The starting design is a 112-residue nanobody that sits against the strands and adjoining loops of its target, a Cyanovirin-N domain-containing protein from leotiomyceta. All structures and binding outcomes here are computed, and none has been tested by experiment.

Starting binder: EVQLVESGGGLVQAGGSLRLSCVASGIGASLDLVAWYRQPPGNERDWVATIFKRRIDYADSVKGRFTVSRDNAKNTLYLQMNSLEPEDTATYYCWDQTRQIWGQGTLVTVSS

Target: MAGNFFATAEGLRLEDGHFLRARLQRIDGEWVDTEINLNEHIGNADGHFEWNSSGFANSAEDIYLSVEGTGPVAVLRARLRREDGEWENRDLNLSERLANNDGQFHVSILLCPTIFEPRSLTLNSSVE

Numbering runs sequentially along each chain, not by an antibody scheme. The binder's CDR2 supplies most of the interface: T50, F52, R55 and D57 gather around target Y64, joined by L33 from CDR1, while R54 reaches target E61 and D62. Binder framework residues Y37 and W47 meet target V67 and E68, and Q97 in CDR3 hydrogen-bonds to the target backbone. Each variant is made from the template, the best design so far, and compared with it.

## R55M

Q: Were the binder to carry R55M, how would it fare against the template?

A: Likely far worse. Binder R55 lies against target Y64, R77 to R79 and N89, hydrogen-bonds to the A78 and R90 backbones, and forms a salt bridge with D91. Methionine cannot make those polar links, which may be why the variant has no reliable placement.

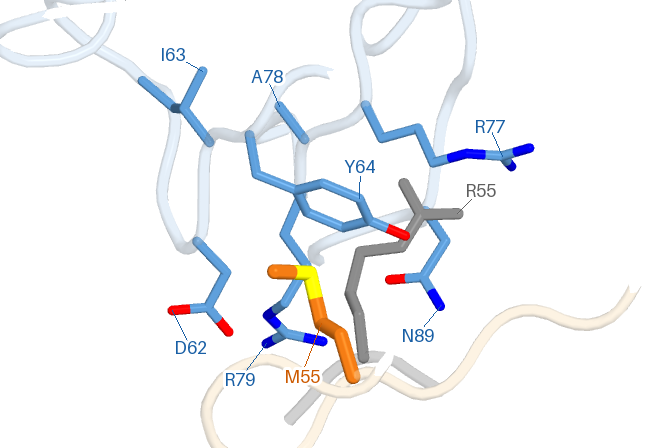
R55M overlaid on the template's pose, with the old side chain gray, the new one orange, and target residues including Y64, R77 and R79 blue. Dashes in these pictures mark polar contacts in a single prediction; the description keeps to bonds found in a majority of the models.

## T50E

Q: Is the T50E variant worse at binding than the template?

A: Yes, it is predicted to be worse. Binder T50 rests against target Y64, and with glutamate the binder's position becomes uncertain. A longer, charged side chain probably fits poorly beside that ring.

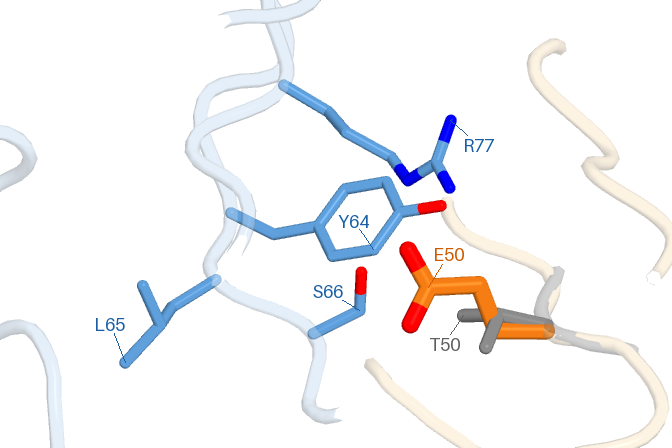
T50E overlaid on the template's pose, with target Y64, L65, S66 and R77.

## D57Q

Q: Would D57Q leave the binder binding any differently?

A: Yes, far more weakly, by prediction. Binder D57 hydrogen-bonds to target Y64 and pairs with R77. Glutamine yields no dependable arrangement, suggesting that a longer, neutral group cannot replace the short carboxylate.

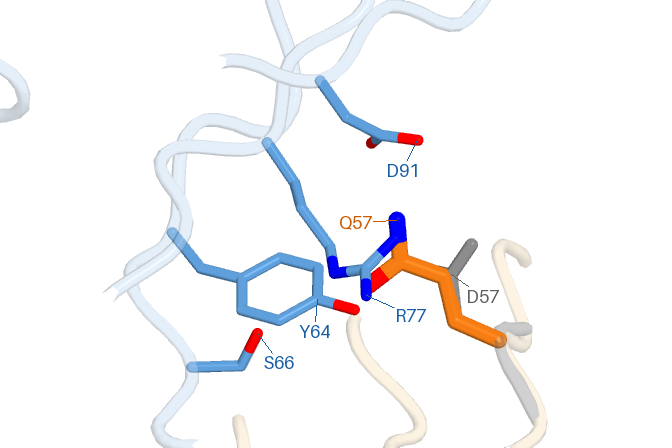
D57Q overlaid on the template's pose, with target Y64, S66, R77 and D91.

## R54N

Q: Does R54N reduce how well the binder holds on?

A: Yes, the modelled hold is reduced. Binder R54 forms salt bridges with target E61 and D62, bonds to D62 through its backbone, and leans on R79. Asparagine only grazes D62, and binder R55 also loses contact with R79. The cost may come from disturbed loop seating more than from lost charge.

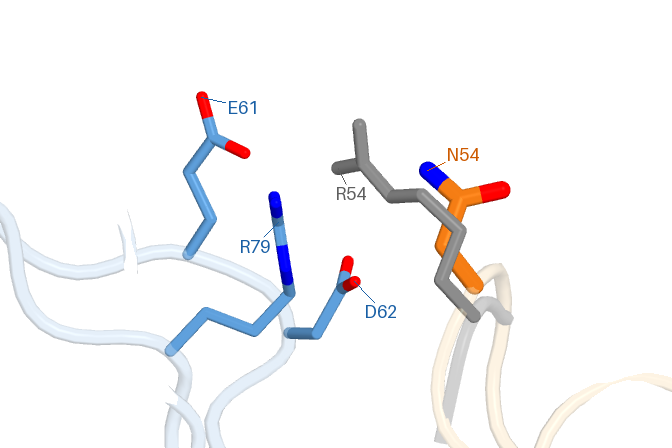
R54N beside target E61, D62 and R79.

## L33W

Q: Any binding benefit from L33W?

A: None, it is a predicted liability. Binder L33 touches target Y64, whereas the tryptophan variant has no clear docking position. The bulky ring plausibly crowds the residues around that tyrosine.

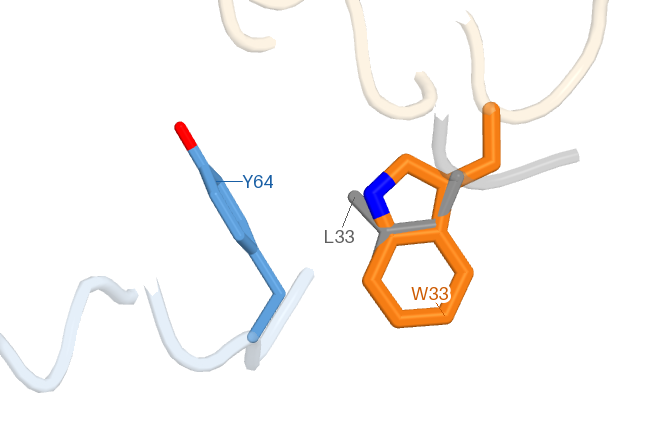
L33W beside target Y64.

## D57E

Q: Does D57E strengthen binding?

A: No, predicted binding gets weaker. Glutamate keeps the salt bridge to target R77 but loses the hydrogen bond to Y64. Binder R54 and R55 lose hydrogen bonds to target D62 and A78, and gains such as a salt bridge from binder K53 to D62 do not compensate. Length evidently matters even when charge is preserved.

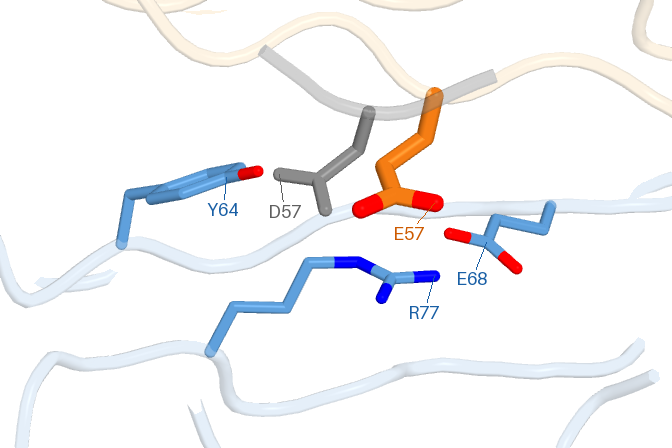
D57E beside target Y64, E68 and R77.

## R55S

Q: How would a binder carrying R55S compare with the template?

A: It is expected to bind far worse. No trustworthy pose emerges, and serine is presumably too short to reach target D91 or the backbone groups that arginine engages.

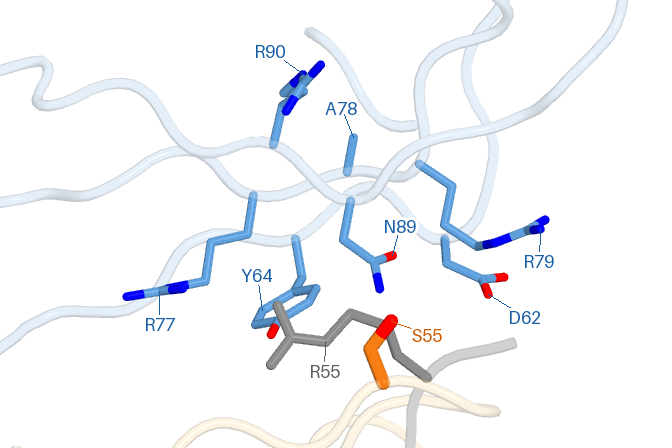
R55S among target residues including Y64, A78, N89 and R90.

## Q97E

Q: Is the Q97E variant a worse binder than the template?

A: Yes, worse in the prediction. Binder Q97 hydrogen-bonds to the backbone of target L65, while glutamate merely brushes R13. Though similar in size, it lacks the amide's hydrogen-bond donor, which likely makes it a poor partner for this stretch of backbone.

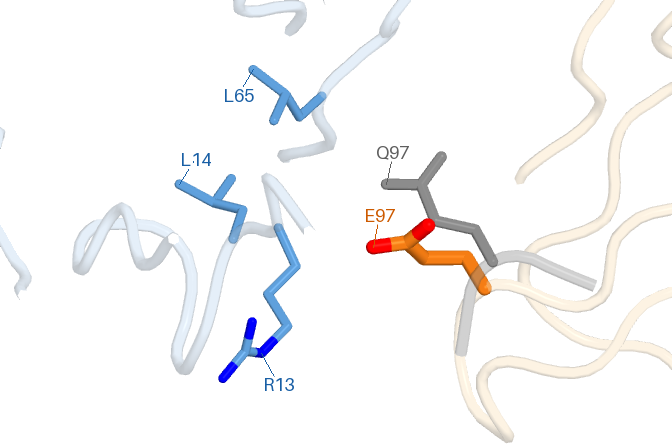
Q97E beside target R13, L14 and L65.

## R55N

Q: Would R55N make any difference to binding?

A: Yes, computed binding is far weaker. The binder cannot be placed with confidence. Polarity alone seems insufficient without the reach and charge that link arginine to target A78, R90 and D91.

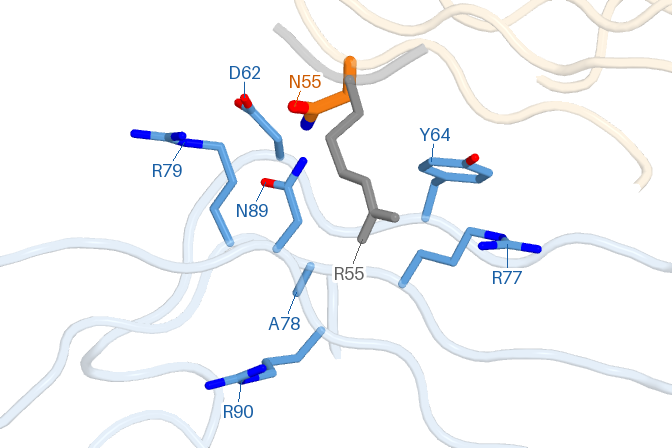
R55N overlaid on the template's pose, with target residues including Y64, A78 and R90.

## F52M

Q: Does F52M loosen the binder's hold?

A: No, the predicted hold becomes far firmer, and this variant becomes the template. Methionine keeps phenylalanine's contacts with target D62 and Y64 but leaves I63. In the binder framework, D46 gains a hydrogen bond to the target G69 backbone, and W47 gains contact with S66 and a backbone-to-backbone bond with V67. Binder L33, K53 and R55 lose contact with target Y64, D62 and R77, respectively. A flexible hydrophobic chain may let the framework settle closer than the rigid ring allows.

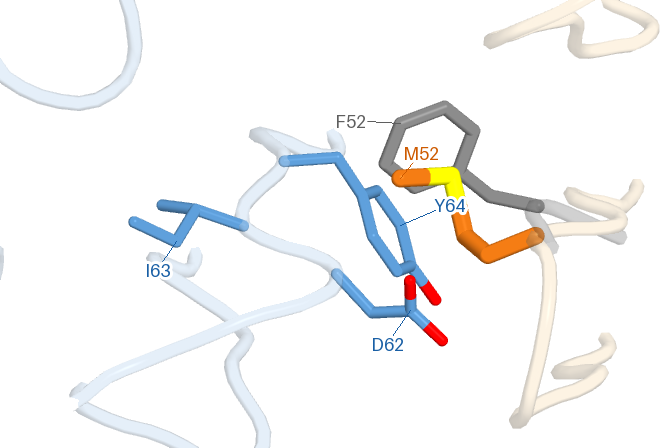
F52M beside target D62, I63 and Y64.

## R54K

Q: Any gain in binding from R54K?

A: Neither benefit nor harm is predicted, so the template stays. Like arginine, lysine bonds through its backbone to target D62 and touches R79. It adds a salt bridge with E61, while binder Q97 and Q100 lose links to target L65 and R13. The preserved loop seating may be what counts.

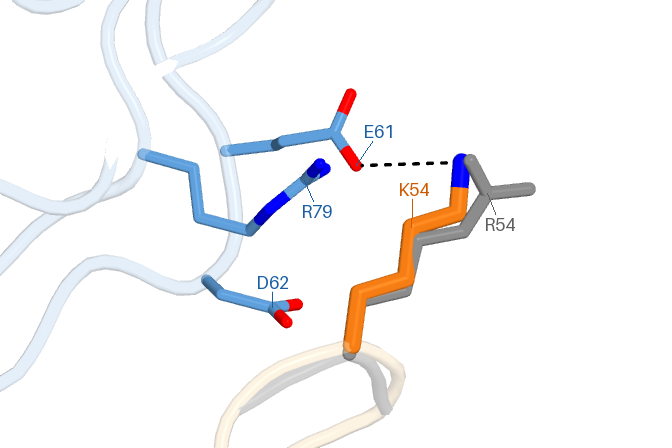
R54K beside target E61, D62 and R79.

## Q97N

Q: Does Q97N make binding stronger?

A: No, modelled binding gets far weaker. In this template, binder Q97 bonds to the target I63 and L65 backbones and lies against Y64. Asparagine scarcely reaches I63 and Y64, and binder R54 and R55 lose their backbone bonds to target D62. The amide apparently needs glutamine's extra length.

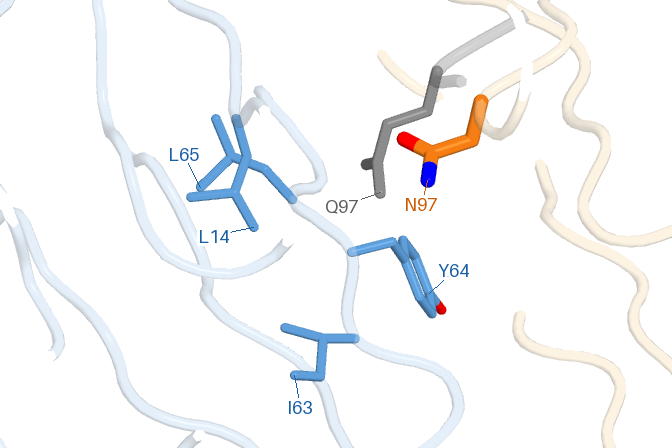
Q97N beside target L14, I63, Y64 and L65.

## D57E with M52

Q: Were the template, now carrying M52, to take D57E, how would it fare?

A: Likely far worse. Binder D57 here touches and hydrogen-bonds to target Y64, and glutamate leaves the complex without a well-defined arrangement. The added carbon probably pushes the carboxylate out of position.

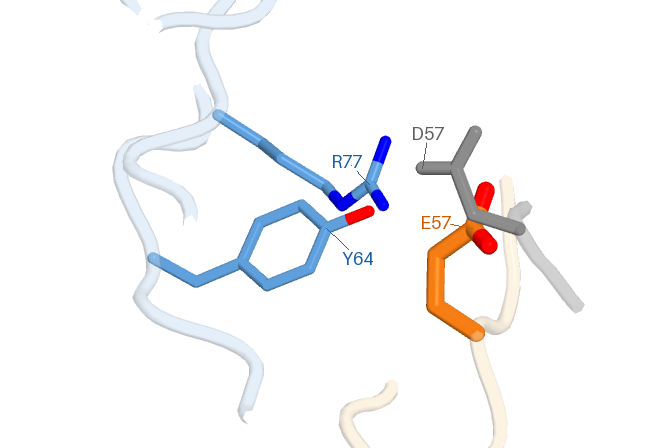
D57E beside target Y64 and R77.

## T50I

Q: Does the T50I variant bind worse than the template?

A: Yes, it is predicted to be far worse. Isoleucine touches target Y64 as threonine does, but binder R55 loses its contact with that ring. Extra bulk or the missing hydroxyl may be responsible, though the contacts hardly explain so large a drop.

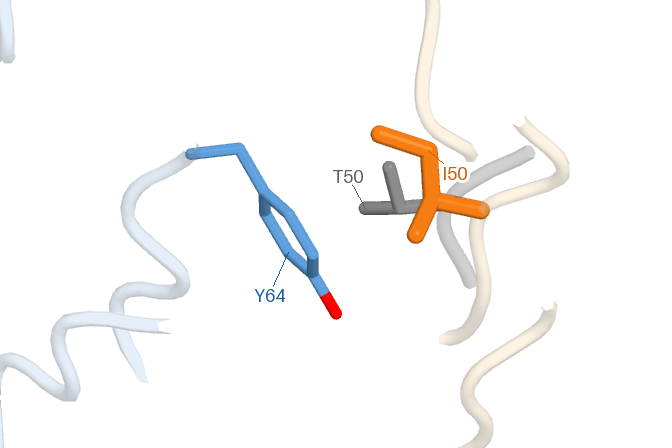
T50I beside target Y64.

## L33Q

Q: Would the binder bind any differently with L33Q?

A: Yes, more strongly by prediction, so L33Q joins F52M in the template. Neither leucine nor glutamine holds a lasting target contact here, and binder Q97 loses its bond to target L65. The contacts do not explain the gain.

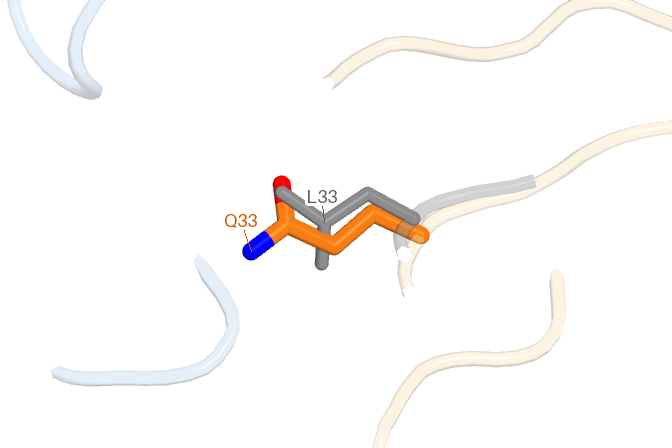
L33Q, with no target residue near enough to draw.

## M52D

Q: Does M52D reduce the binder's grip?

A: Yes, the expected grip is greatly reduced. Binder M52 nestles against target D62 and Y64, while aspartate gives no convincing pose. It probably sacrifices hydrophobic contact and brings a repelling charge close to D62.

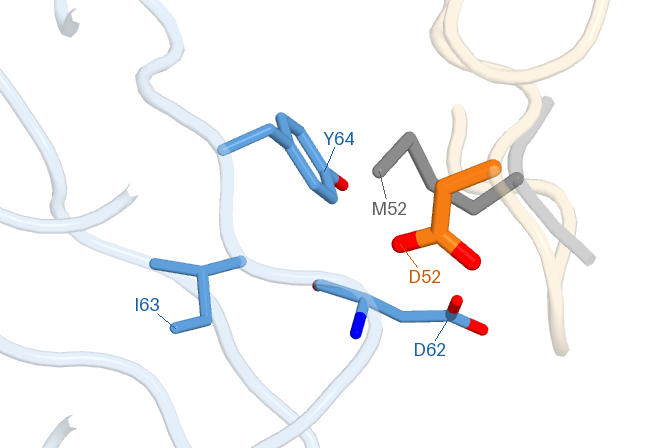
M52D overlaid on the template's pose, with target D62, I63 and Y64.

## R54A

Q: Any binding benefit from R54A?

A: No predicted benefit and no harm, and the template keeps R54. Alanine gives up the salt bridge to target E61 but removes a positive charge near R79. It retains the R79 contact and the backbone bond to D62, as lysine does and asparagine in the starting design does not, suggesting that these matter more than charge.

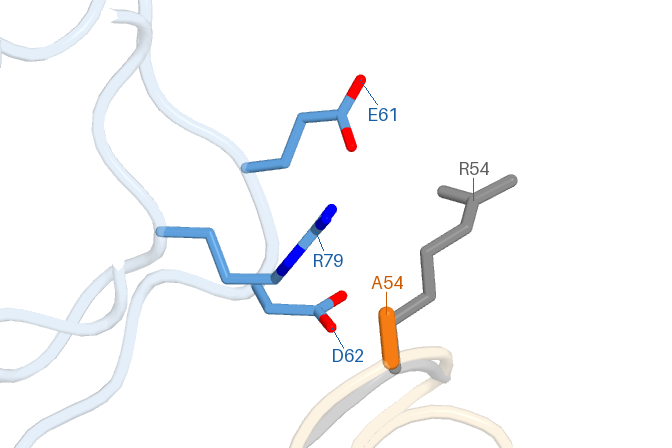
R54A beside target E61, D62 and R79.

## What the target wants

The best design carries L33Q/F52M and is predicted to bind far better than the start, with a confidently modelled interface.

Final binder: EVQLVESGGGLVQAGGSLRLSCVASGIGASLDQVAWYRQPPGNERDWVATIMKRRIDYADSVKGRFTVSRDNAKNTLYLQMNSLEPEDTATYYCWDQTRQIWGQGTLVTVSS

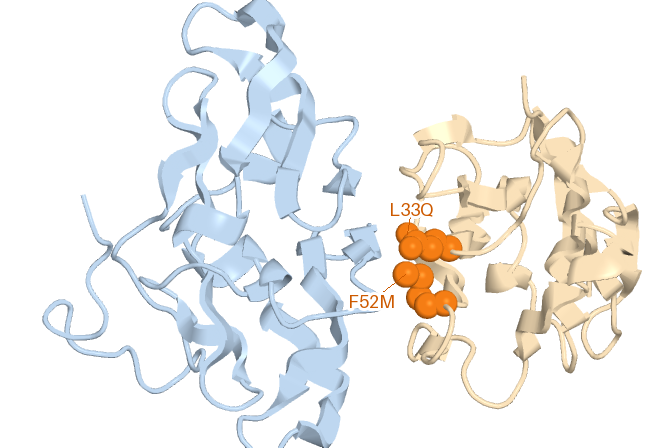
The final complex, with the target pale blue, the binder pale orange and the L33Q/F52M side chains as orange spheres.

The predictions favor a closely fitted CDR2 around target Y64. On the binder, that means small threonine at 50, flexible hydrophobic methionine at 52, arginine at 55 to reach target D91 and the A78 and R90 backbones, and short aspartate at 57 to hydrogen-bond with the tyrosine. Position 54 is more forgiving, apparently as long as it stays seated against target D62 and R79.

They also favor hydrogen bonds to the target backbone, with glutamine at binder 97 reaching I63. Binder Y37 and W47 bond to target V67, D46 to G69, and Q100 to L14, though no variant tests those positions. At binder 33, glutamine is preferred for reasons that remain unclear.

The mutations that the predictions discourage are those that replace R55, lengthen D57, shorten Q97, add bulk at 33 or 50, put asparagine at 54, or place an acid at 50, 52 or 97.